Design review of a minibinder against a Bacillota isochorismatase-like protein

The target is an isochorismatase-like domain-containing protein from Bacillota, possibly a single domain of it.

Target sequence: MKVALLIVDMQKGCREETPCKSAFDSSVEYINEISQYFRKKNYPVVIIKDVEVGSPGSEEFECVDALAISDNDIVIHKQHCNAFWETELDNVLKNERIDGIIVSGFAAEHCVLFTYNGARERGYNVFLLQNGIAGLDEEEIRRIQLLRPIVNYQALEYFL

Starting binder sequence: GKIELTEEERELLNSDLAIRVYAAISTLIRRKLKVDLKDEENEKLVEAFIRILKEKDEEAIKSLIKALFSSFGVEISEEELEEIVEAVLKVRQ

Every structure and every effect on binding described here comes from computation, and none from experiment.

The first mutant carries V46A, in the binder's third helix, and computed binding goes down. Val46 lies against the target's Ala155 and Tyr158, whereas alanine reaches only Tyr158. Removing the two methyl groups probably leaves a gap over this nonpolar stretch of target helix. The starting design remains the incumbent, the best design so far.

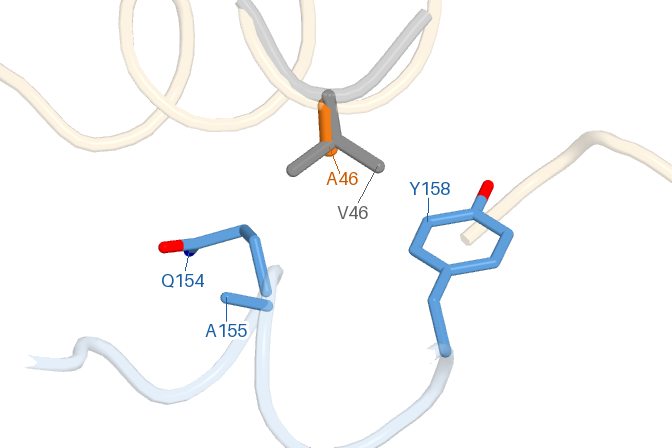
V46A near target Gln154, Ala155 and Tyr158, with the old side chain in gray, the new one in orange and target residues in blue. In every panel, a dashed line is a polar contact in that particular model; the text follows the consensus of the predictions, so the two can differ.

With I19M, in the second helix, predicted affinity is essentially unchanged. Ile19 sits in a hydrophobic patch formed by the target's Met1, Phe127, Val151, Phe159 and Leu160. Methionine keeps these partners except Leu160, while the binder's neighboring Ala18 loses touch with Phe159. A flexible nonpolar chain seems to cover the patch about as well, and the incumbent stands.

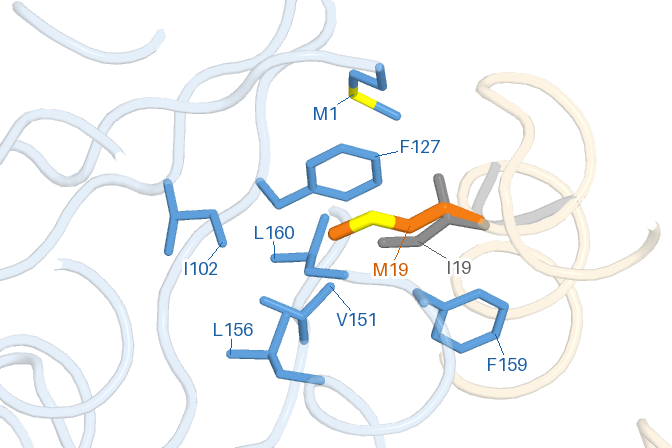
I19M among target Met1, Phe127, Val151, Phe159 and Leu160.

I19L, at the same position, is predicted to be harmless but brings no gain. Leucine retains the target's Phe127, Val151 and Phe159, and trades Met1 and Leu160 for Leu156. Together with the methionine result, this suggests that the patch accepts nonpolar side chains of similar size whatever their branching. Ile19 stays.

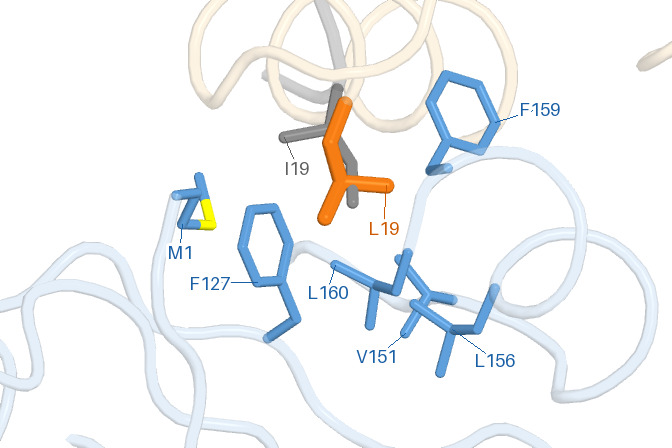
I19L among target Met1, Phe127, Val151, Leu156, Phe159 and Leu160.

The L5S mutant, altered in the binder's N-terminal loop, is predicted to bind more weakly. Leu5 rests against the target's Tyr158. Serine still touches that residue, but the backbone hydrogen bond from binder Ile3 to Tyr158 disappears, and a new contact between binder Val46 and target Gln154 does not compensate. The larger, nonpolar leucine probably helps hold the loop against the ring, and it is kept.

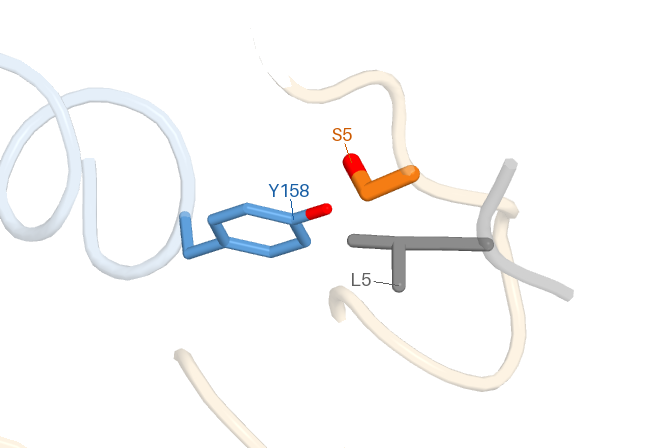
L5S beside target Tyr158, with the old binder laid onto the new pose.

For D36K, in the loop between the second and third helices, predicted affinity is lower. Asp36 hydrogen bonds to the target's Gln145, whereas lysine only leans against Gln145 and bonds to Asn131 instead. Elsewhere, binder Arg30 gains a bond to the backbone of target Arg148, but binder Tyr22 loses its bond to Asn152, Arg31 its bond to the Leu146 backbone, and Ile19 its contact with Leu160. Swapping a short acceptor for a long, positive donor appears to unsettle the wider interface, so Asp36 stays.

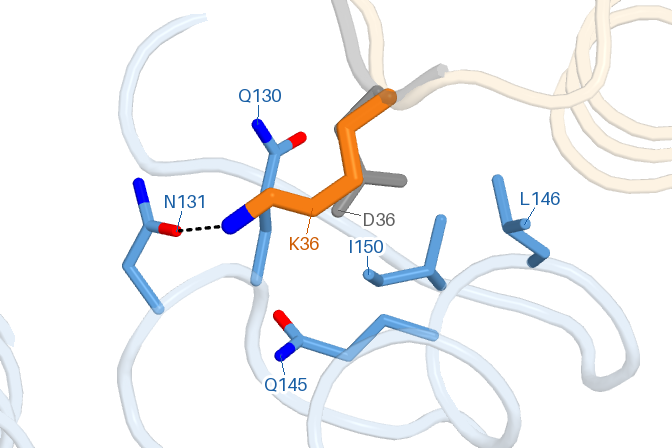
D36K near target Gln130, Asn131 and Gln145.

With A23R, in the second helix, computed binding goes down sharply. Ala23 sits directly against the target's Phe127, and with arginine there the complex can no longer be modelled reliably. That leaves no new contacts to interpret, but a plausible inference is that a long, charged side chain cannot fit where a methyl group meets an aromatic ring. The mutation is dropped.

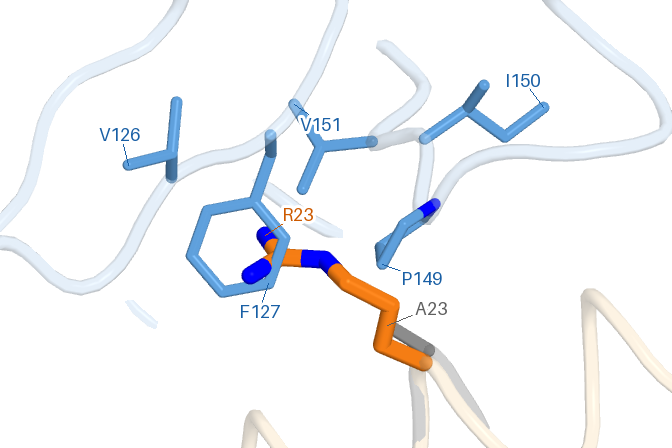
A23R near target Phe127, Pro149, Ile150 and Val151, with the mutant laid onto the earlier design's pose.

T27Y, a turn further along that helix, leaves predicted affinity about level. Thr27 only grazes the target's Leu146, Arg148 and Pro149, while tyrosine makes fuller contact with Leu147 and Arg148. Binder Arg30 gains a hydrogen bond to the Arg148 backbone, but binder Arg31 loses its bonds to the backbones of Leu146 and Leu147. There seems to be room for a large residue here, with gains and losses roughly cancelling. The incumbent is unchanged.

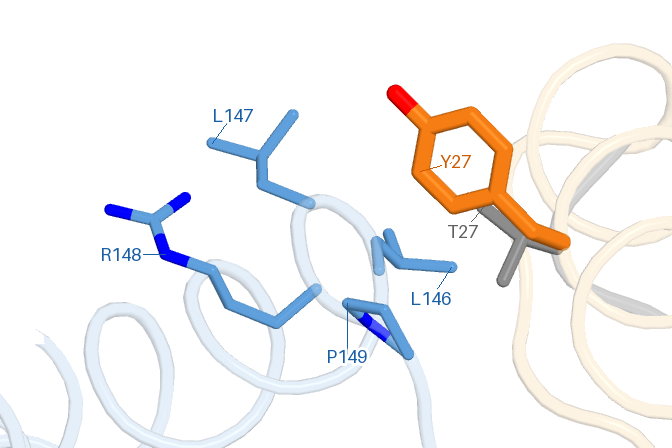
T27Y beside target Leu146, Leu147, Arg148 and Pro149.

G1A, at the binder's N-terminus, makes no appreciable difference to computed binding. Gly1 hardly reaches the target's Tyr158. Alanine lies against it and forms a backbone hydrogen bond to Glu157, and binder Arg30 again bonds to the Arg148 backbone. Contacts made by a chain end may count for little because such ends tend to be mobile. The mutation is not carried forward.

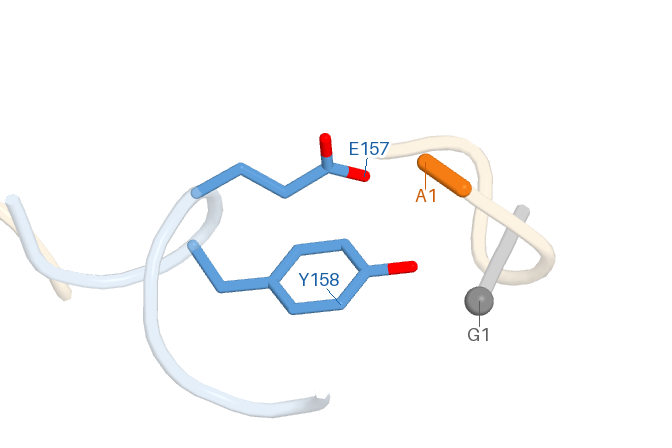
G1A beside target Glu157 and Tyr158.

L37F, in the loop before the third helix, is predicted to be harmful. Leu37 hydrogen bonds through its backbone to the target's Gln130, and phenylalanine does the same, so the contacts do not explain the loss. A rigid ring may suit this loop less well than leucine, which is retained.

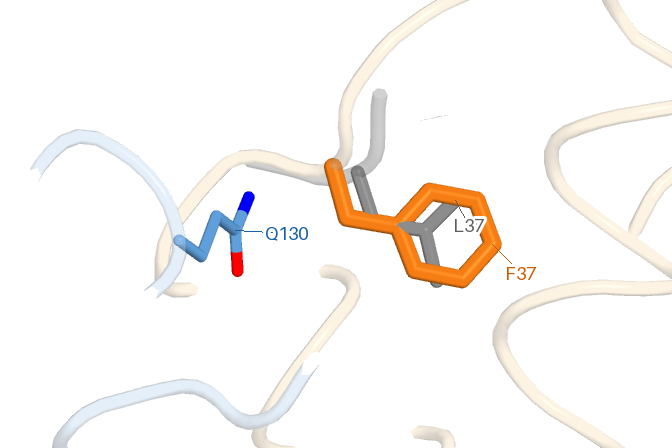
L37F beside target Gln130.

The A23K mutant, back in the second helix, is predicted to bind far more weakly. Replacing the methyl group that meets the target's Phe127 with lysine yields no trustworthy model of the complex, just as arginine did. Both residues are long and positive, so size and charge cannot be separated, but the results fit a tight, nonpolar site. Ala23 stays.

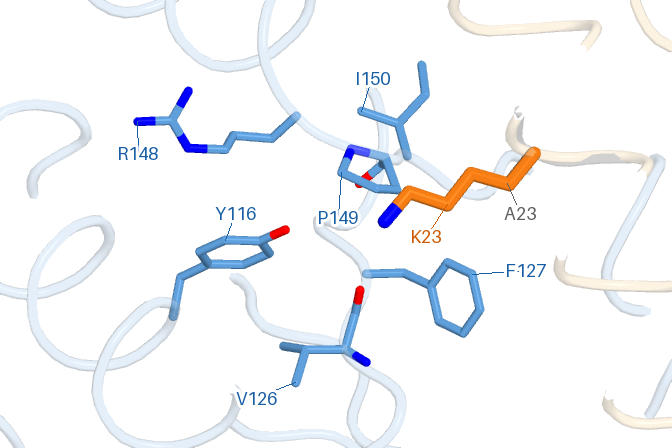
A23K near target Phe127, Arg148, Pro149 and Ile150, with the mutant laid onto the earlier design's pose.

D16E, at the start of the second helix, is predicted to be neutral. Asp16 touches the target's Met1 and hydrogen bonds to its backbone, but also lies close to the negative charge of target Asp99. Glutamate still touches Met1 and moves its hydrogen bond to Asn125, while remaining near Asp99. Lengthening the side chain preserves the acidic character, which may be why little changes. The starting design is still the incumbent.

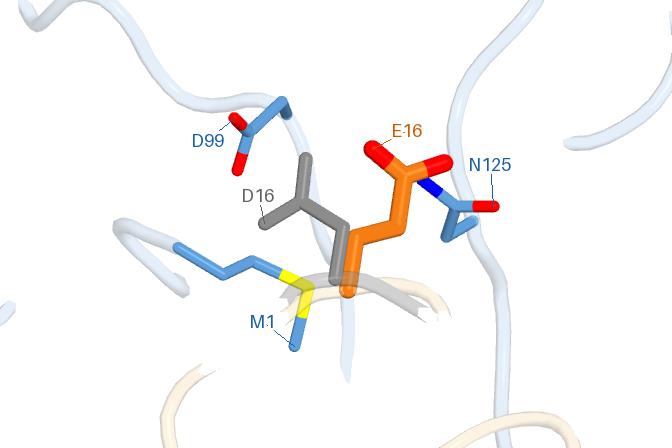
D16E near target Met1, Asp99 and Asn125.

With L13K, in the first helix, predicted affinity decreases steeply. Leu13 contacts both Tyr158 and Phe159 of the target, whereas lysine keeps only Tyr158. As with L5S, binder Ile3 loses its backbone hydrogen bond to Tyr158 and Val46 picks up Gln154. A charged side chain is probably a poor cover for these aromatic rings, and it seems to disturb the N-terminal loop as well. The mutation is set aside.

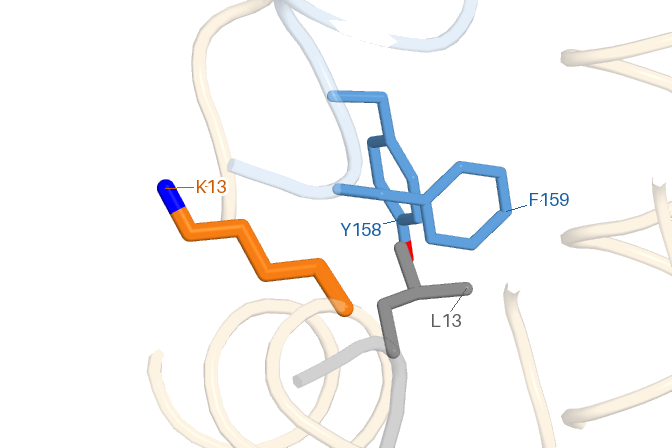
L13K beside target Tyr158 and Phe159.

With T27R, in the second helix, computed binding goes up. Like the threonine it replaces, arginine makes only glancing contact, in its case with the target's Leu146 and Leu147, so its own contacts do not account for the gain. The differences lie elsewhere. Binder Asp39 now touches and hydrogen bonds to target Tyr30, binder Tyr22 settles against Asn152, and binder Asp16 is no longer close to Asp99, although Ala18 loses Phe159 and Ile19 loses Leu160. Arginine may favor a small shift in how the binder sits, and since tyrosine brought no gain, bulk alone is an unlikely cause. This mutant becomes the incumbent.

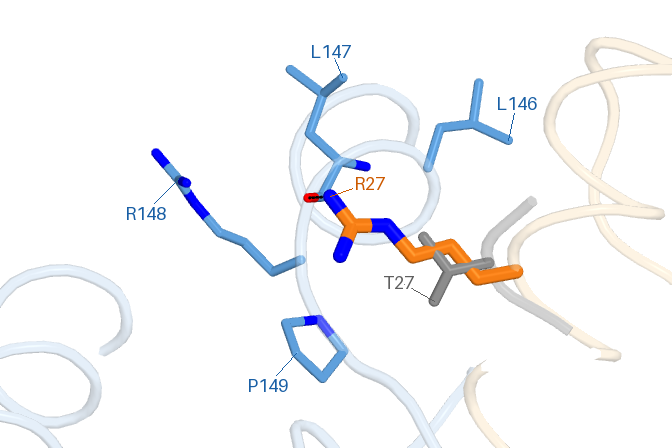
T27R beside target Leu146, Leu147, Arg148 and Pro149.

D39N, at the start of the third helix, is made on the new incumbent, and predicted affinity is much lower. Asp39 hydrogen bonds to the target's Tyr30 and Gln154, and with asparagine no dependable bound arrangement emerges. The two residues are nearly the same size, which suggests that the carboxylate itself matters, whether for its charge or for its ability to accept hydrogen bonds at both oxygens. Asp39 is kept.

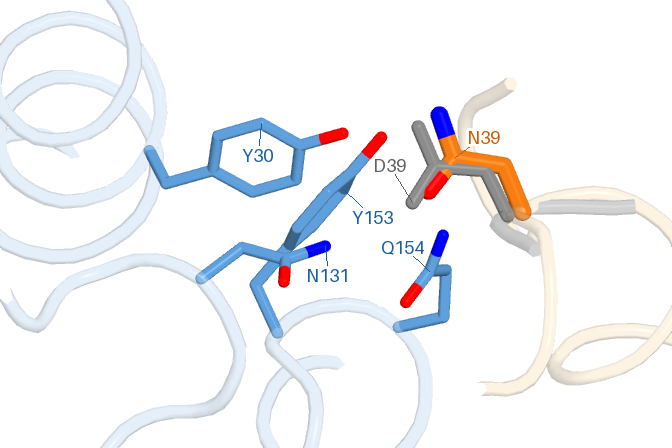
D39N near target Tyr30 and Gln154, with the mutant laid onto the earlier design's pose.

For D16I, in the second helix, predicted affinity increases. In the incumbent, Asp16 touches and hydrogen bonds to the target's Asn125. Isoleucine gives up that bond and lies against Met1, Asp99 and Asn125. Nearby, binder Asn14 gains a contact with Met1 and a hydrogen bond to the Phe159 backbone, and binder Ala18 regains Phe159. An uncharged, nonpolar side chain can probably nestle between Met1 and Asp99 more easily than either acid could. D16I joins T27R in the incumbent.

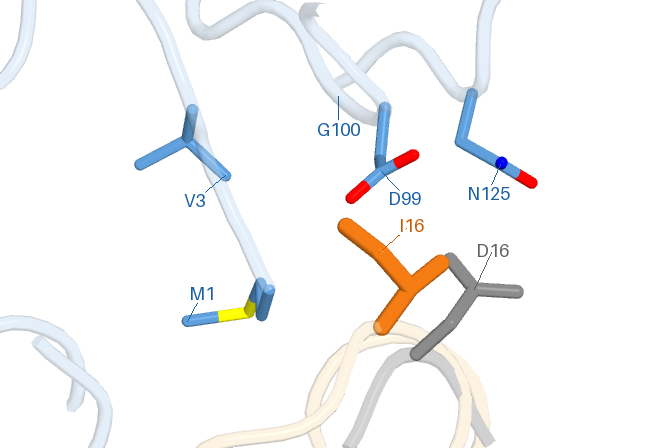
D16I among target Met1, Asp99 and Asn125.

With L37H, in the loop before the third helix, computed binding goes down heavily. Leu37 holds the target's Gln130 through a backbone hydrogen bond, which histidine could in principle also make, yet the mutant cannot be placed on the target with any certainty. Both rings tried here fare worse than leucine, and the polar one does worst. The side chain may help shape the loop, though no contact establishes this. Leu37 stays.

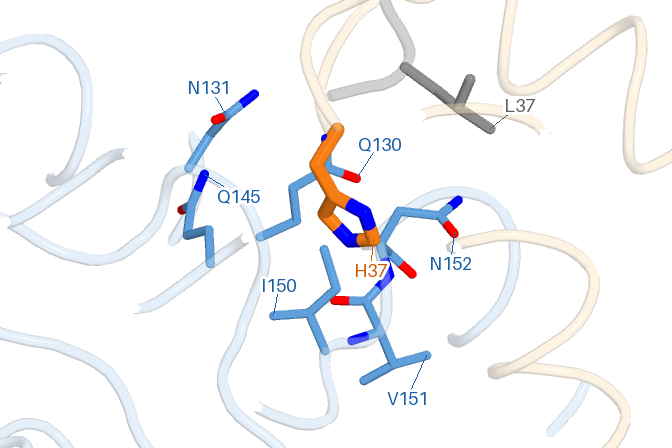
L37H near target Gln130, Asn131 and Gln145, with the mutant laid onto the earlier design's pose.

N42H, in the third helix, leaves predicted affinity much as it was. Histidine reproduces the hydrogen bond of Asn42 to the target's Gln130 and its contact with Asn152. Smaller changes run both ways: binder Leu13 gains Tyr158 and Arg20 bonds to Asn125, while Arg27 comes near the like-charged Arg148, Asn14 loses its bond to Phe159, and Tyr22 loses Val151 and its bond to Asn152. Either polar residue seems able to do this job, and the incumbent stands.

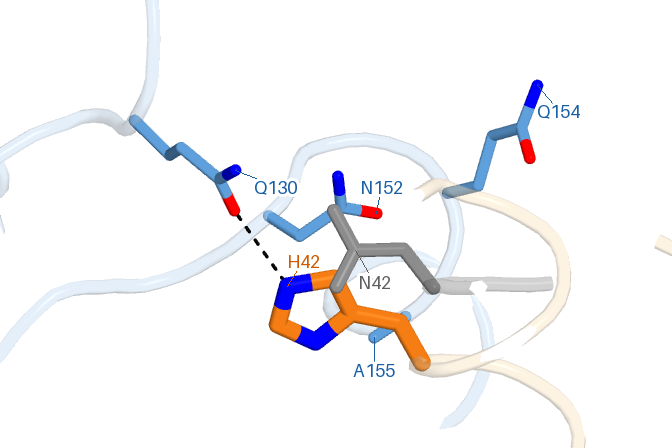
N42H near target Gln130 and Asn152.

The best design overall is the starting binder with D16I and T27R. It is predicted to bind much more tightly than the start, and its interface is modelled with confidence. In that model Arg27 also hydrogen bonds to the backbone of target Leu147.

Final binder sequence: GKIELTEEERELLNSILAIRVYAAISRLIRRKLKVDLKDEENEKLVEAFIRILKEKDEEAIKSLIKALFSSFGVEISEEELEEIVEAVLKVRQ

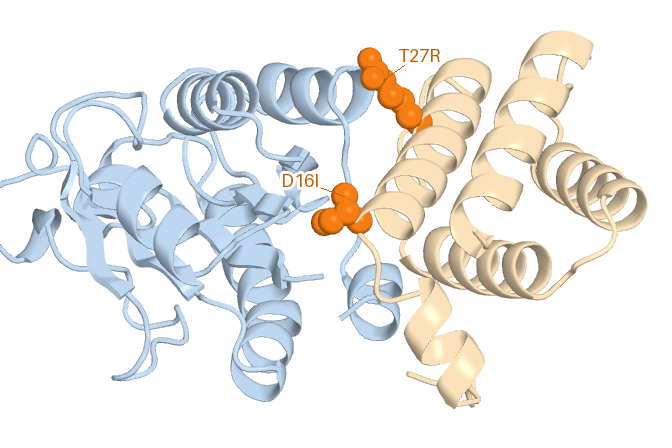
The whole final complex, with the target in pale blue, the binder in pale orange and the side chains changed by D16I and T27R as orange spheres.

The predictions favor a binder that covers the target's Phe127, Tyr158 and Phe159 with well-fitted nonpolar side chains. Leu5, Leu13 and Val46 serve the Tyr158 and Phe159 end, supported by Ile3, Tyr22 and Phe49, whose side chains were not varied. Position 19 takes isoleucine, leucine or methionine about equally, while position 23, against Phe127, does best with alanine among the residues tried. Beside the target's Met1 and Asp99, isoleucine at position 16 is preferred to an acid.

On the polar side, the models favor Asp36 facing the target's Gln145, Asp39 facing Tyr30 and Gln154, and asparagine or histidine at position 42 facing Gln130. They also favor leucine at 37 and arginine at 27, near target Leu147, though the reasons are less clear. They argue against shrinking Leu5 or Val46, placing long positive side chains at 13, 23 or 36, putting a ring at 37, and replacing the carboxylate at 39 with an amide.